Designing a minibinder against a bacterial periplasmic binding protein domain

The target was a bacterial periplasmic binding protein domain-containing protein, with this sequence: MCGYVGADLTVQGRALGEEVIRKYGLKSGDYAIVYGAWGDPGRYIREEATAVAFEEAGIIVTRIKSLPEWAADPSLALPTYSAAVLALPEVKAICYTGGQALGAAGLYMEAVGREPGEIINFGYDLSPEVTLNFKQGWVQLTSDQQPFLQGYIPTLSIALTVKYELAPLNVDTSKGFVDETSFAAVAELVELGVR

The starting design was an 87-residue minibinder: SERVRRLVKEGLEDLRDYLKNNKPYDEYSEESYKFASMGDEALELIFLEDGDYTVDEAIEYVKNKYNADEKSLRLLRELMEIIDEAN

Predicted complex (target, then binder):
């Protein structure tokens, strides 16, 4: 018997969408872009949950397909992501697929002449690049699943159950957000690989 | 011990099932989940099936396989030693 640590991808994606709406005051009729592996079954679960949370709030979502190779080199997405923003000048929020894509938000915003904070750039995961983009004002929020803890805490629970017969704890990481007020506290941990 | 084997097996099955359902799909998530993979493998090598690795041997194995940093290895070693003391 072992405890549960982590976040269901649907729960994570929905919680992120709801937090962006609440924190940044998105309204019915606002426009958003959600990048994702649209059309690749099973590979956009959390992005779809974010998009659905937005759509339930009356936000108009444009889904733009991201390709796997863009995670390895986010500059390859420039033509597609630039075109998406230029076609939608009223866009309020953009969701990025993971730490590499989100870590390039500044690159994409500069390419289309946007200033830091003009658009709510948000998404998933941490990286040194995401931390830099928080510092520069390009990124406003990320959902941090804390994958280190998702491995560490269950292993610790096994050890504690073996040694002390302690009941494992359930830890929900689905609402572990990092924002402009908290990113600095975790930046060093990201560099050390413990976050 | 049979008790330790059972508890480790049950915990590892839960970990595997959880990660299967919650791990993100982008190709860089494998690096983010490295610690979980190292823990899974160390538990197998030391405590399960024909597990006959010592803690030292298992740590060296995962260090090389995952090119792991010393801080992660220190944390993992601590957990394996706690379990092994009860074995």
């Amino acid at each position: 018997m072992c405890g549960y640590v982590g976040a269901d991808l649907t729960v994570q994606g929905r919680a992120l969408g709801e937090e962006v709406i609440r924190k940044y005051g998105l309204k019915s009729g606002d426009y958003a872009i959600v990048y994702g592996a649209w059309g690749d079954p099973g590979r956009y679960i959390r992005e779809e949950a974010t998009a659905v949370a937005f759509e339930e709030a009356g936000i108009i979502v444009t889904r733009i397909k991201s390709l796997p190779e863009w995670a390895a080199d986010p500059s390859l997405a420039l033509p597609t992501y630039s075109a998406a923003v230029l076609a939608l000048p009223e866009v309020k929020a953009i969701c990025y697929t993971g730490g590499q894509a989100l870590g390039a938000a500044g690159l994409y915003m500069e390419a289309v002449g946007r200033e830091p904070g003009e658009i709510i750039n948000f998404g998933y995961d941490l990286s040194p690049e995401v931390t830099l983009n928080f510092k520069q004002g390009w990124v406003q929020l990320t959902s941090d699943q804390q994958p280190f803890l998702q491995g560490y805490i269950p292993t610790l629970s096994i050890a504690l159950t073996v040694k002390y017969e302690l009941a494992p704890l359930n830890v929900d990481t689905s609402k572990g957000f990092v924002d402009e007020t908290s990113f600095a506290a975790v930046a060093e941990l990201v560099e050390l690989g413990v976050r | 011990s049979e008790r330790v084997r059972r508890l480790v097996k049950e915990g590892l099955e839960d970990l595997r099932d959880y990660l299967k359902n919650n791990k993100p799909y982008d190709e860089y998530s494998e690096e983010s989940y490295k610690f979980a993979s190292m823990g899974d493998e160390a538990l197998e090598l030391i405590f399960l099936e024909d597990g006959d690795y010592t803690v030292d041997e298992a740590i060296e194995y995962v260090k090389n396989k995952y090119n792991a940093d010393e801080k992660s290895l220190r944390l993992l070693r601590e957990l394996m030693e706690i379990i092994d003391e009860a074995n």

No laboratory measurements stand behind the structures or binding outcomes described here; all are predictions.

Round 1 evaluated E10A, in the binder's first helix, and the variant was predicted to bind more weakly than the starting design. E10 had only grazed target M1, yet with alanine there the binder could not be placed reliably. So faint a contact did not explain the loss. The starting design was kept.

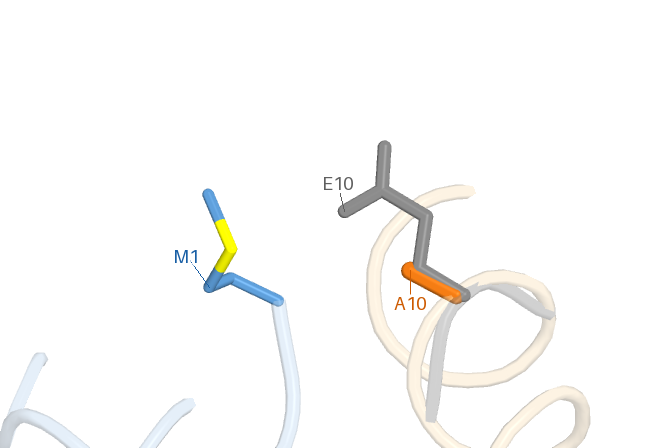
E10A near target M1, with the variant overlaid on the earlier pose, the old side chain in gray, the new one in orange and the target in blue. Only one of the repeated predictions is pictured each time, with dashes for its possible hydrogen bonds; a bond that most other predictions lack is treated as absent in the text.

In round 2, the predicted effect of L7Y on affinity was detrimental. Like the leucine it replaced in helix 1, the tyrosine lay against target T161 and V162, but the binder shifted, perhaps to accommodate the larger ring. Binder Y28 and S32 gained contacts with target P147, while binder Y18 traded its packing against target Y4, V5 and G6 for G151. The change was dropped.

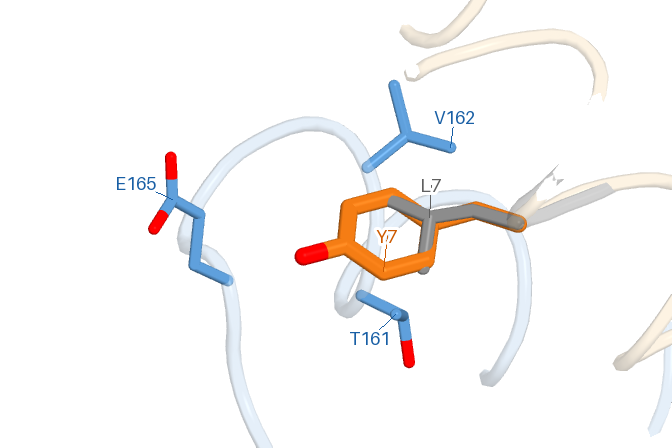
L7Y beside target T161, V162 and E165, with the old binder overlaid on the new pose.

Following Y25R + L79V + M80E in round 3, the binder was expected to bind far more weakly. Its loop residue Y25 had rested against target R43. In helix 4, L79 had nestled among target Y152, T155 and L156, and M80 had brushed target T155. No dependable pose emerged afterward. Facing arginine with arginine, shrinking a hydrophobic contact or adding a charge beside it could each have hurt, and all three were discarded.

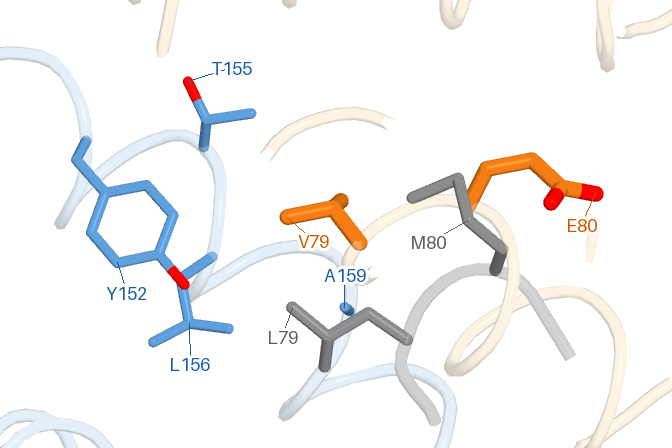
L79V + M80E with target Y152, T155, L156 and A159.

Applied in round 4, Y18H was predicted to be beneficial for binding. This helix 1 tyrosine had packed against target Y4, V5, G6 and Q150, with hydrogen bonds to Q150 and the backbone of V5 and A7. Histidine kept the Y4 contact and hydrogen-bonded to the target's G3 backbone instead. The smaller polar ring may have suited this loop better despite giving up contacts. This became the best design so far.

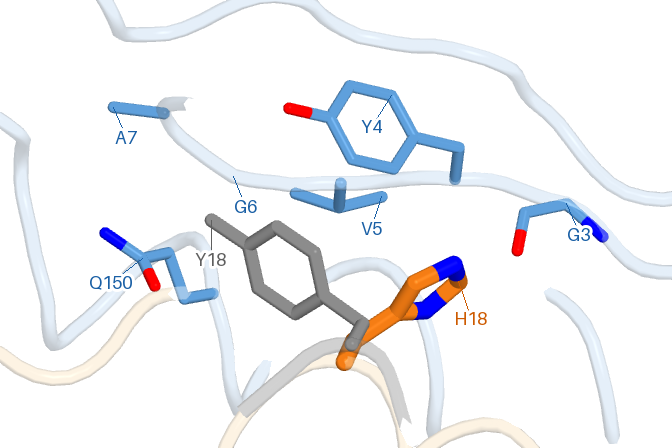
Y18H with target G3, Y4, V5, G6, A7 and Q150.

Round 5 evaluated G11L + Y25F + A86Q, and modelled binding was far weaker than for the best design so far. Binder G11 in helix 1 and A86 in helix 4 had only skimmed target I158 and V162, respectively, while binder Y25 had leaned on target R43. The variant had no trustworthy pose. A leucine in place of glycine might have crowded the interface, but no single change could be blamed, and none was kept.

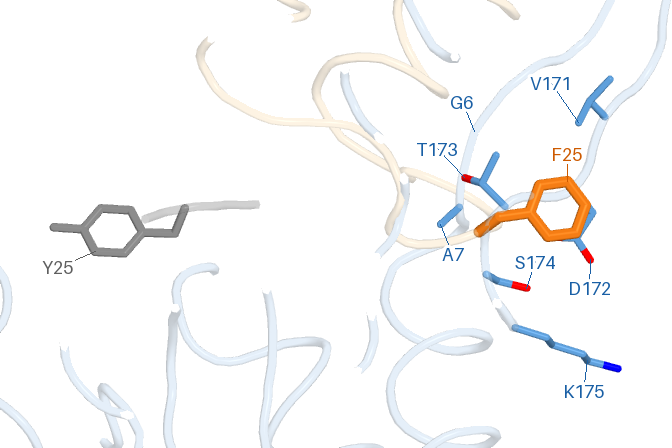
Y25F overlaid on the earlier pose, with target G6, A7 and V171 through K175.

In round 6, the computed effect of Y33F on affinity was strongly detrimental. Y33, in helix 2, had packed against target P147 and Q150 and hydrogen-bonded to target Q145 and Q150. Phenylalanine lacks only the hydroxyl, so the loss of a reliable pose suggested that this group helped locate the binder among the glutamines. Tyrosine stayed.

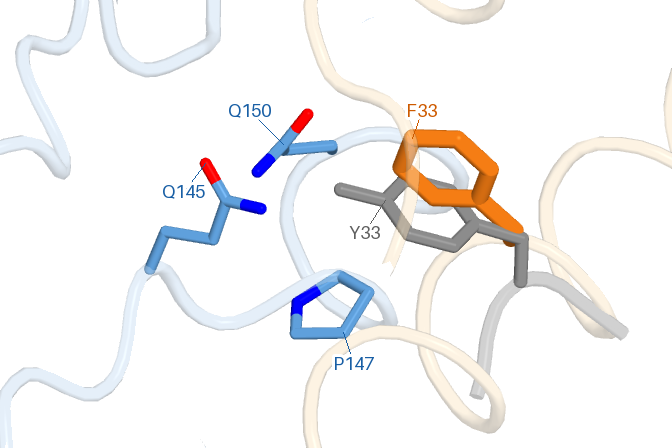
Y33F overlaid on the earlier pose, with target Q145, P147 and Q150.

Following L7Y + D14E + D69S in round 7, the binder was predicted to bind more strongly. Y7 kept leucine's contacts with target T161 and V162 and added a hydrogen bond to target E165, absent in round 2. Where D14 in helix 1 had touched target C2, E14 bonded to its backbone and lay against target M1. In a binder loop, S69 turned a glancing contact with target L192 into packing and a backbone hydrogen bond, and nearby binder K71 met target V194. The credit could not be divided, and all three changes joined H18 in the best design so far.

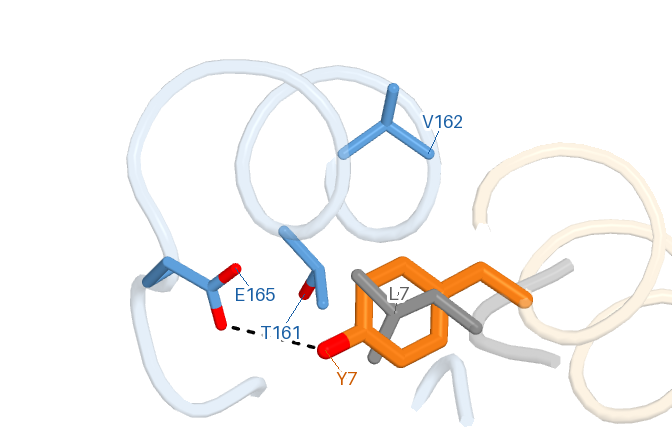
L7Y with target T161, V162 and E165.

Applied in round 8, L43V was predicted to be very detrimental to binding. L43, in helix 2, had scarcely reached target I158. Valine packed against it, as did binder V8 and L12, but in a shifted pose. Binder R3 lost its hydrogen bond to the target's V162 backbone, and binder Y7 lost both its packing with target V162 and its bond to E165. The new contacts apparently could not repay those losses, so leucine remained.

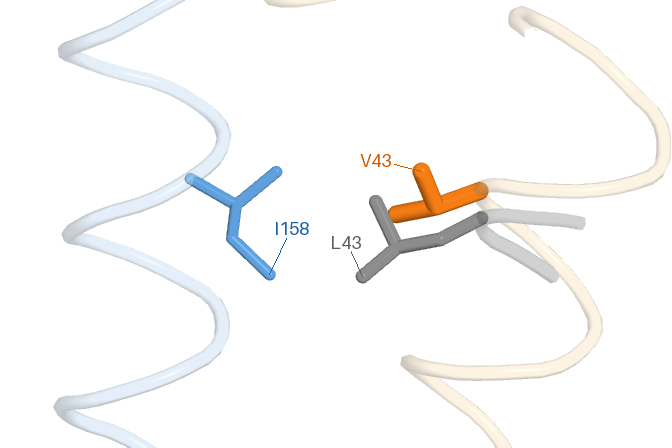
L43V beside target I158, with the old binder overlaid on the new pose.

Round 9 evaluated I83V, and predicted binding was much weaker. I83, in helix 4, had sat against target A159 and V162, and with valine the binder's placement became uncertain. Valine is just one carbon smaller, which suggested that this hydrophobic patch needed isoleucine's full reach. The change was set aside.

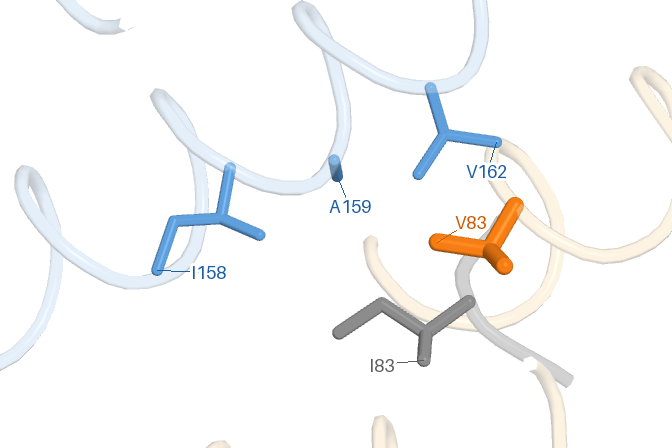
I83V with target I158, A159 and V162.

In round 10, the predicted effect of E14D on affinity was beneficial. The restored aspartate gave up packing against target M1 but held the hydrogen bond to the target's C2 backbone, and binder S72 gained contact with target G193. The shorter acid may have made that bond with less flexibility to lose, and round 7's gain probably came from its other changes. This became the best design so far.

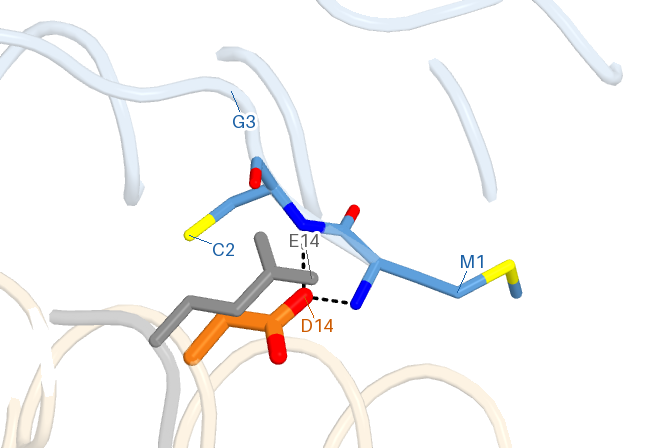
E14D with target M1, C2 and G3.

Following A68G in round 11, the binder was expected to bind far more weakly. This loop alanine had made no lasting target contact, so contacts did not explain why the variant lacked a reliable pose. Glycine may have loosened the loop that presented binder S69 to target L192. Alanine was retained.

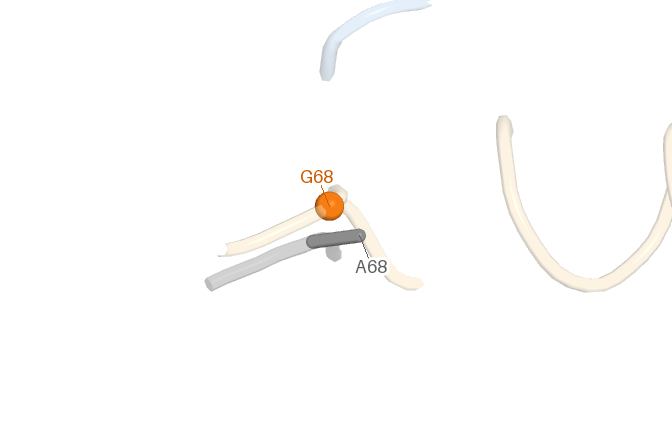
A68G overlaid on the earlier pose, with no target residue close enough to draw.

Applied in round 12, Y25E + E49D + K71L was predicted to be detrimental to binding. Binder Y25 had no stable target contact by then, whereas E25 formed a salt bridge with target R43. Loop position 49 stayed out of steady contact. In helix 4, L71 kept lysine's contact with target V194 and added target L192. Binder D14 gained packing against target C2, but binder S69 lost its packing against L192, possibly displaced by the leucine. The contacts did not clearly explain the decline, and the set was dropped.

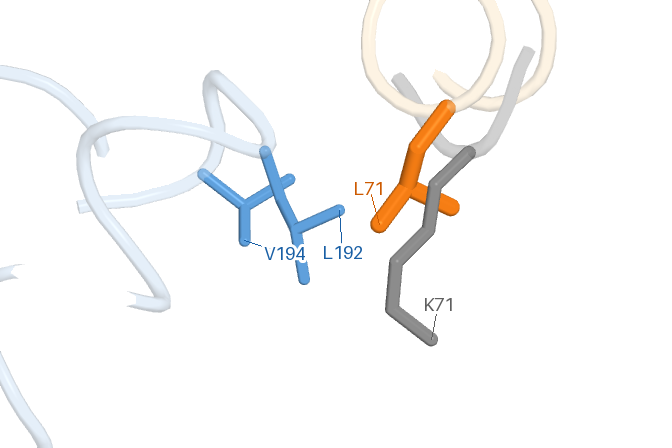
K71L with target L192 and V194.

Round 13 evaluated G39S, and computed binding was far weaker than for the best design so far. G39, in helix 2, had no persistent target contact, yet the serine variant could not be positioned with confidence. The contacts offered no explanation, though the binder's own fold may have left no room for a side chain. Glycine stayed.

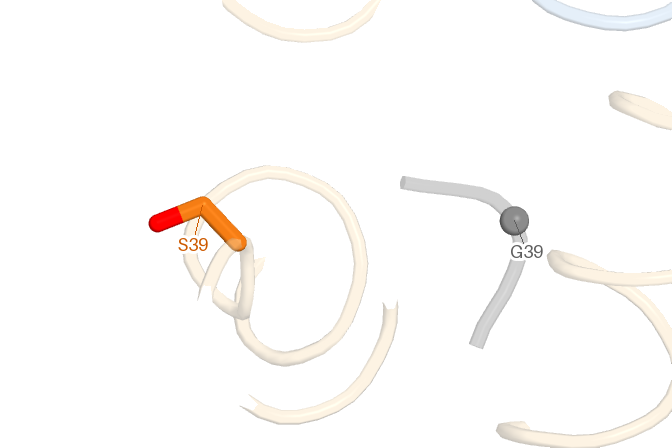
G39S overlaid on the earlier pose, with no target residue near enough to show.

In round 14, the predicted effect of Y7F + Y25E + G39S on affinity was severely detrimental. Phenylalanine removed the hydroxyl through which binder Y7 had bonded to target E165, while the other two positions had lacked steady contacts. No convincing pose was found. G39S had done similar damage alone and could have been sufficient here. Nothing was carried forward.

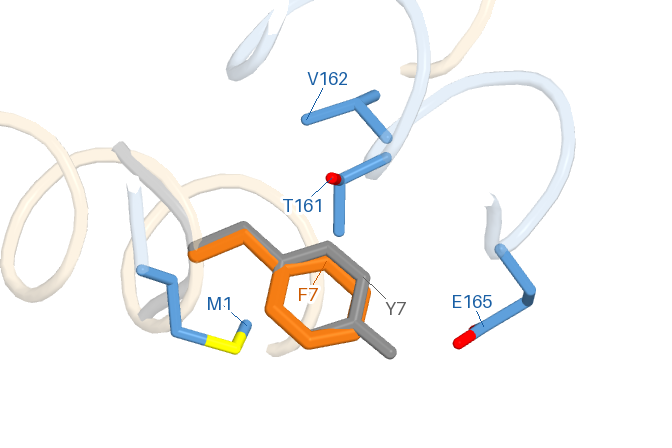
Y7F overlaid on the earlier pose, with target M1, T161, V162 and E165.

Following Y7F + Y25E + K71L in round 15, the binder was modelled to bind more weakly. Without G39S a pose was recovered, in which F7 still lay against target T161 and V162 but no longer engaged E165. Binder E25 only brushed target R43, and L71 met target V194 as lysine had. Binder Y33 gained a hydrogen bond to target Q145, while S69 again lost its packing against target L192. That loss or the missing hydroxyl might have been responsible, and the changes were not kept.

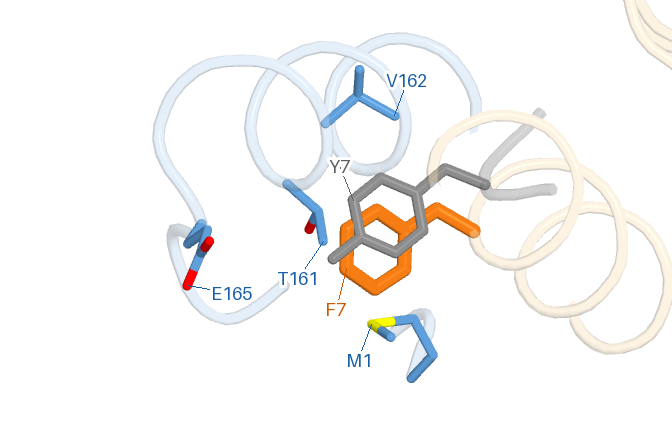
Y7F with target M1, T161, V162 and E165.

Applied in round 16, L43I was predicted to be highly detrimental to binding. As with valine, a faint contact with target I158 became real packing and the binder moved. Binder R3 swapped its backbone hydrogen bond from target V162 to E165, and binder Y7 lost its packing with V162 and its bond to E165. Isoleucine matches leucine in size, so branching near the backbone, shared with valine, was a likelier problem than volume. Leucine was kept.

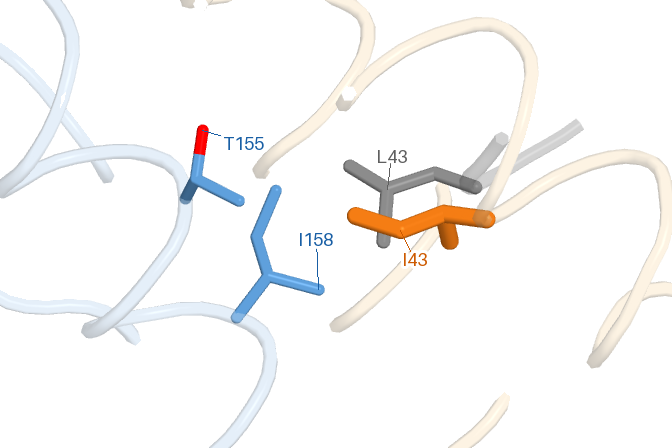
L43I beside target T155 and I158, with the old binder overlaid on the new pose.

Round 17 evaluated L43H + E85D + A86E, and expected binding was far weaker. Binder E85, in helix 4, had formed a salt bridge with target K163, while L43 and A86 had lightly touched target I158 and V162, respectively. The variant gave no reliable pose. A shorter acid might have missed the lysine, or polar groups might have suited those hydrophobic neighbours poorly. All three changes were discarded.

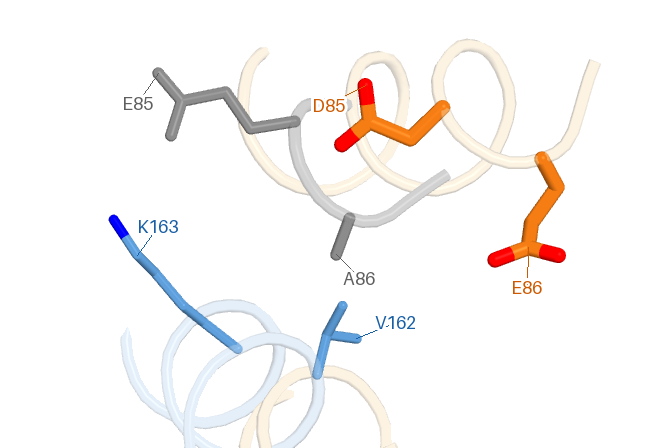
E85D + A86E overlaid on the earlier pose, with target V162 and K163.

In round 18, the predicted effect of E10A on affinity, now in the updated binder, was strongly detrimental. Alanine grazed target M1 just as glutamate had, and binder S72 lost contact with target G193. That hardly accounted for so large a drop; the glutamate may have mattered through its charge or within the binder itself. The change was rejected.

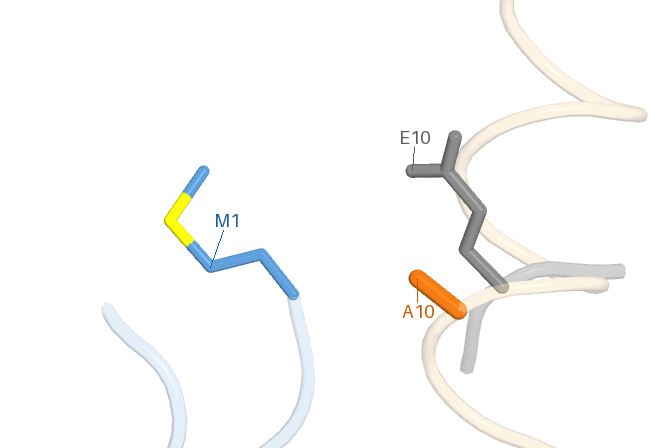
E10A with target M1.

The best design overall came from round 10. It carried L7Y + Y18H + D69S, had a confidently modelled interface and was predicted to bind far more strongly than the start. Its sequence was: SERVRRYVKEGLEDLRDHLKNNKPYDEYSEESYKFASMGDEALELIFLEDGDYTVDEAIEYVKNKYNASEKSLRLLRELMEIIDEAN

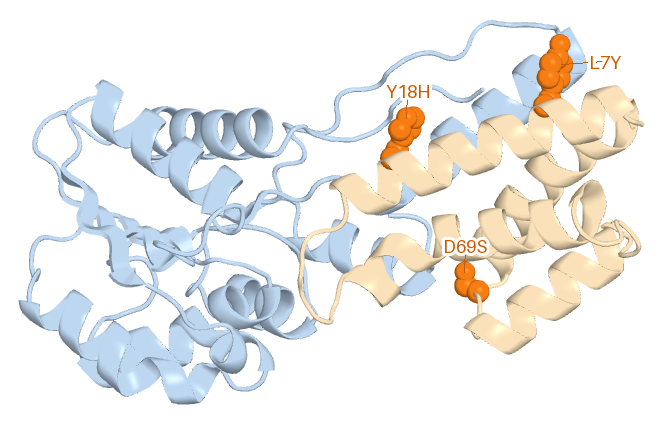
The final complex, with the target in pale blue, the binder in pale orange and the side chains from L7Y + Y18H + D69S as orange spheres.

The predictions favored a binder that covered the target's helical face with hydrophobic side chains. Binder F35 and L75 lay against target F148 and Y152, L15 against target P154, L79 against target Y152, T155 and L156, and I82 and I83 around target A159. Tyrosines able to both pack and hydrogen-bond were preferred at binder position 33, facing target Q150, and at position 7, facing target E165, although Y7 was favored only alongside other changes.

Around that core, the predictions favored compact polar residues at the edges of the site: binder H18 at target Y4, and binder D14 and S69 at the backbones of target C2 and L192. Salt bridges from binder R3 and E85 to target E165 and K163 completed the modelled interface. Within the binder, the predictions argued against shortening I83, removing Y33's hydroxyl, putting valine or isoleucine at position 43, and assuming that E10, G39 or A68 could be freely replaced because they made little or no target contact.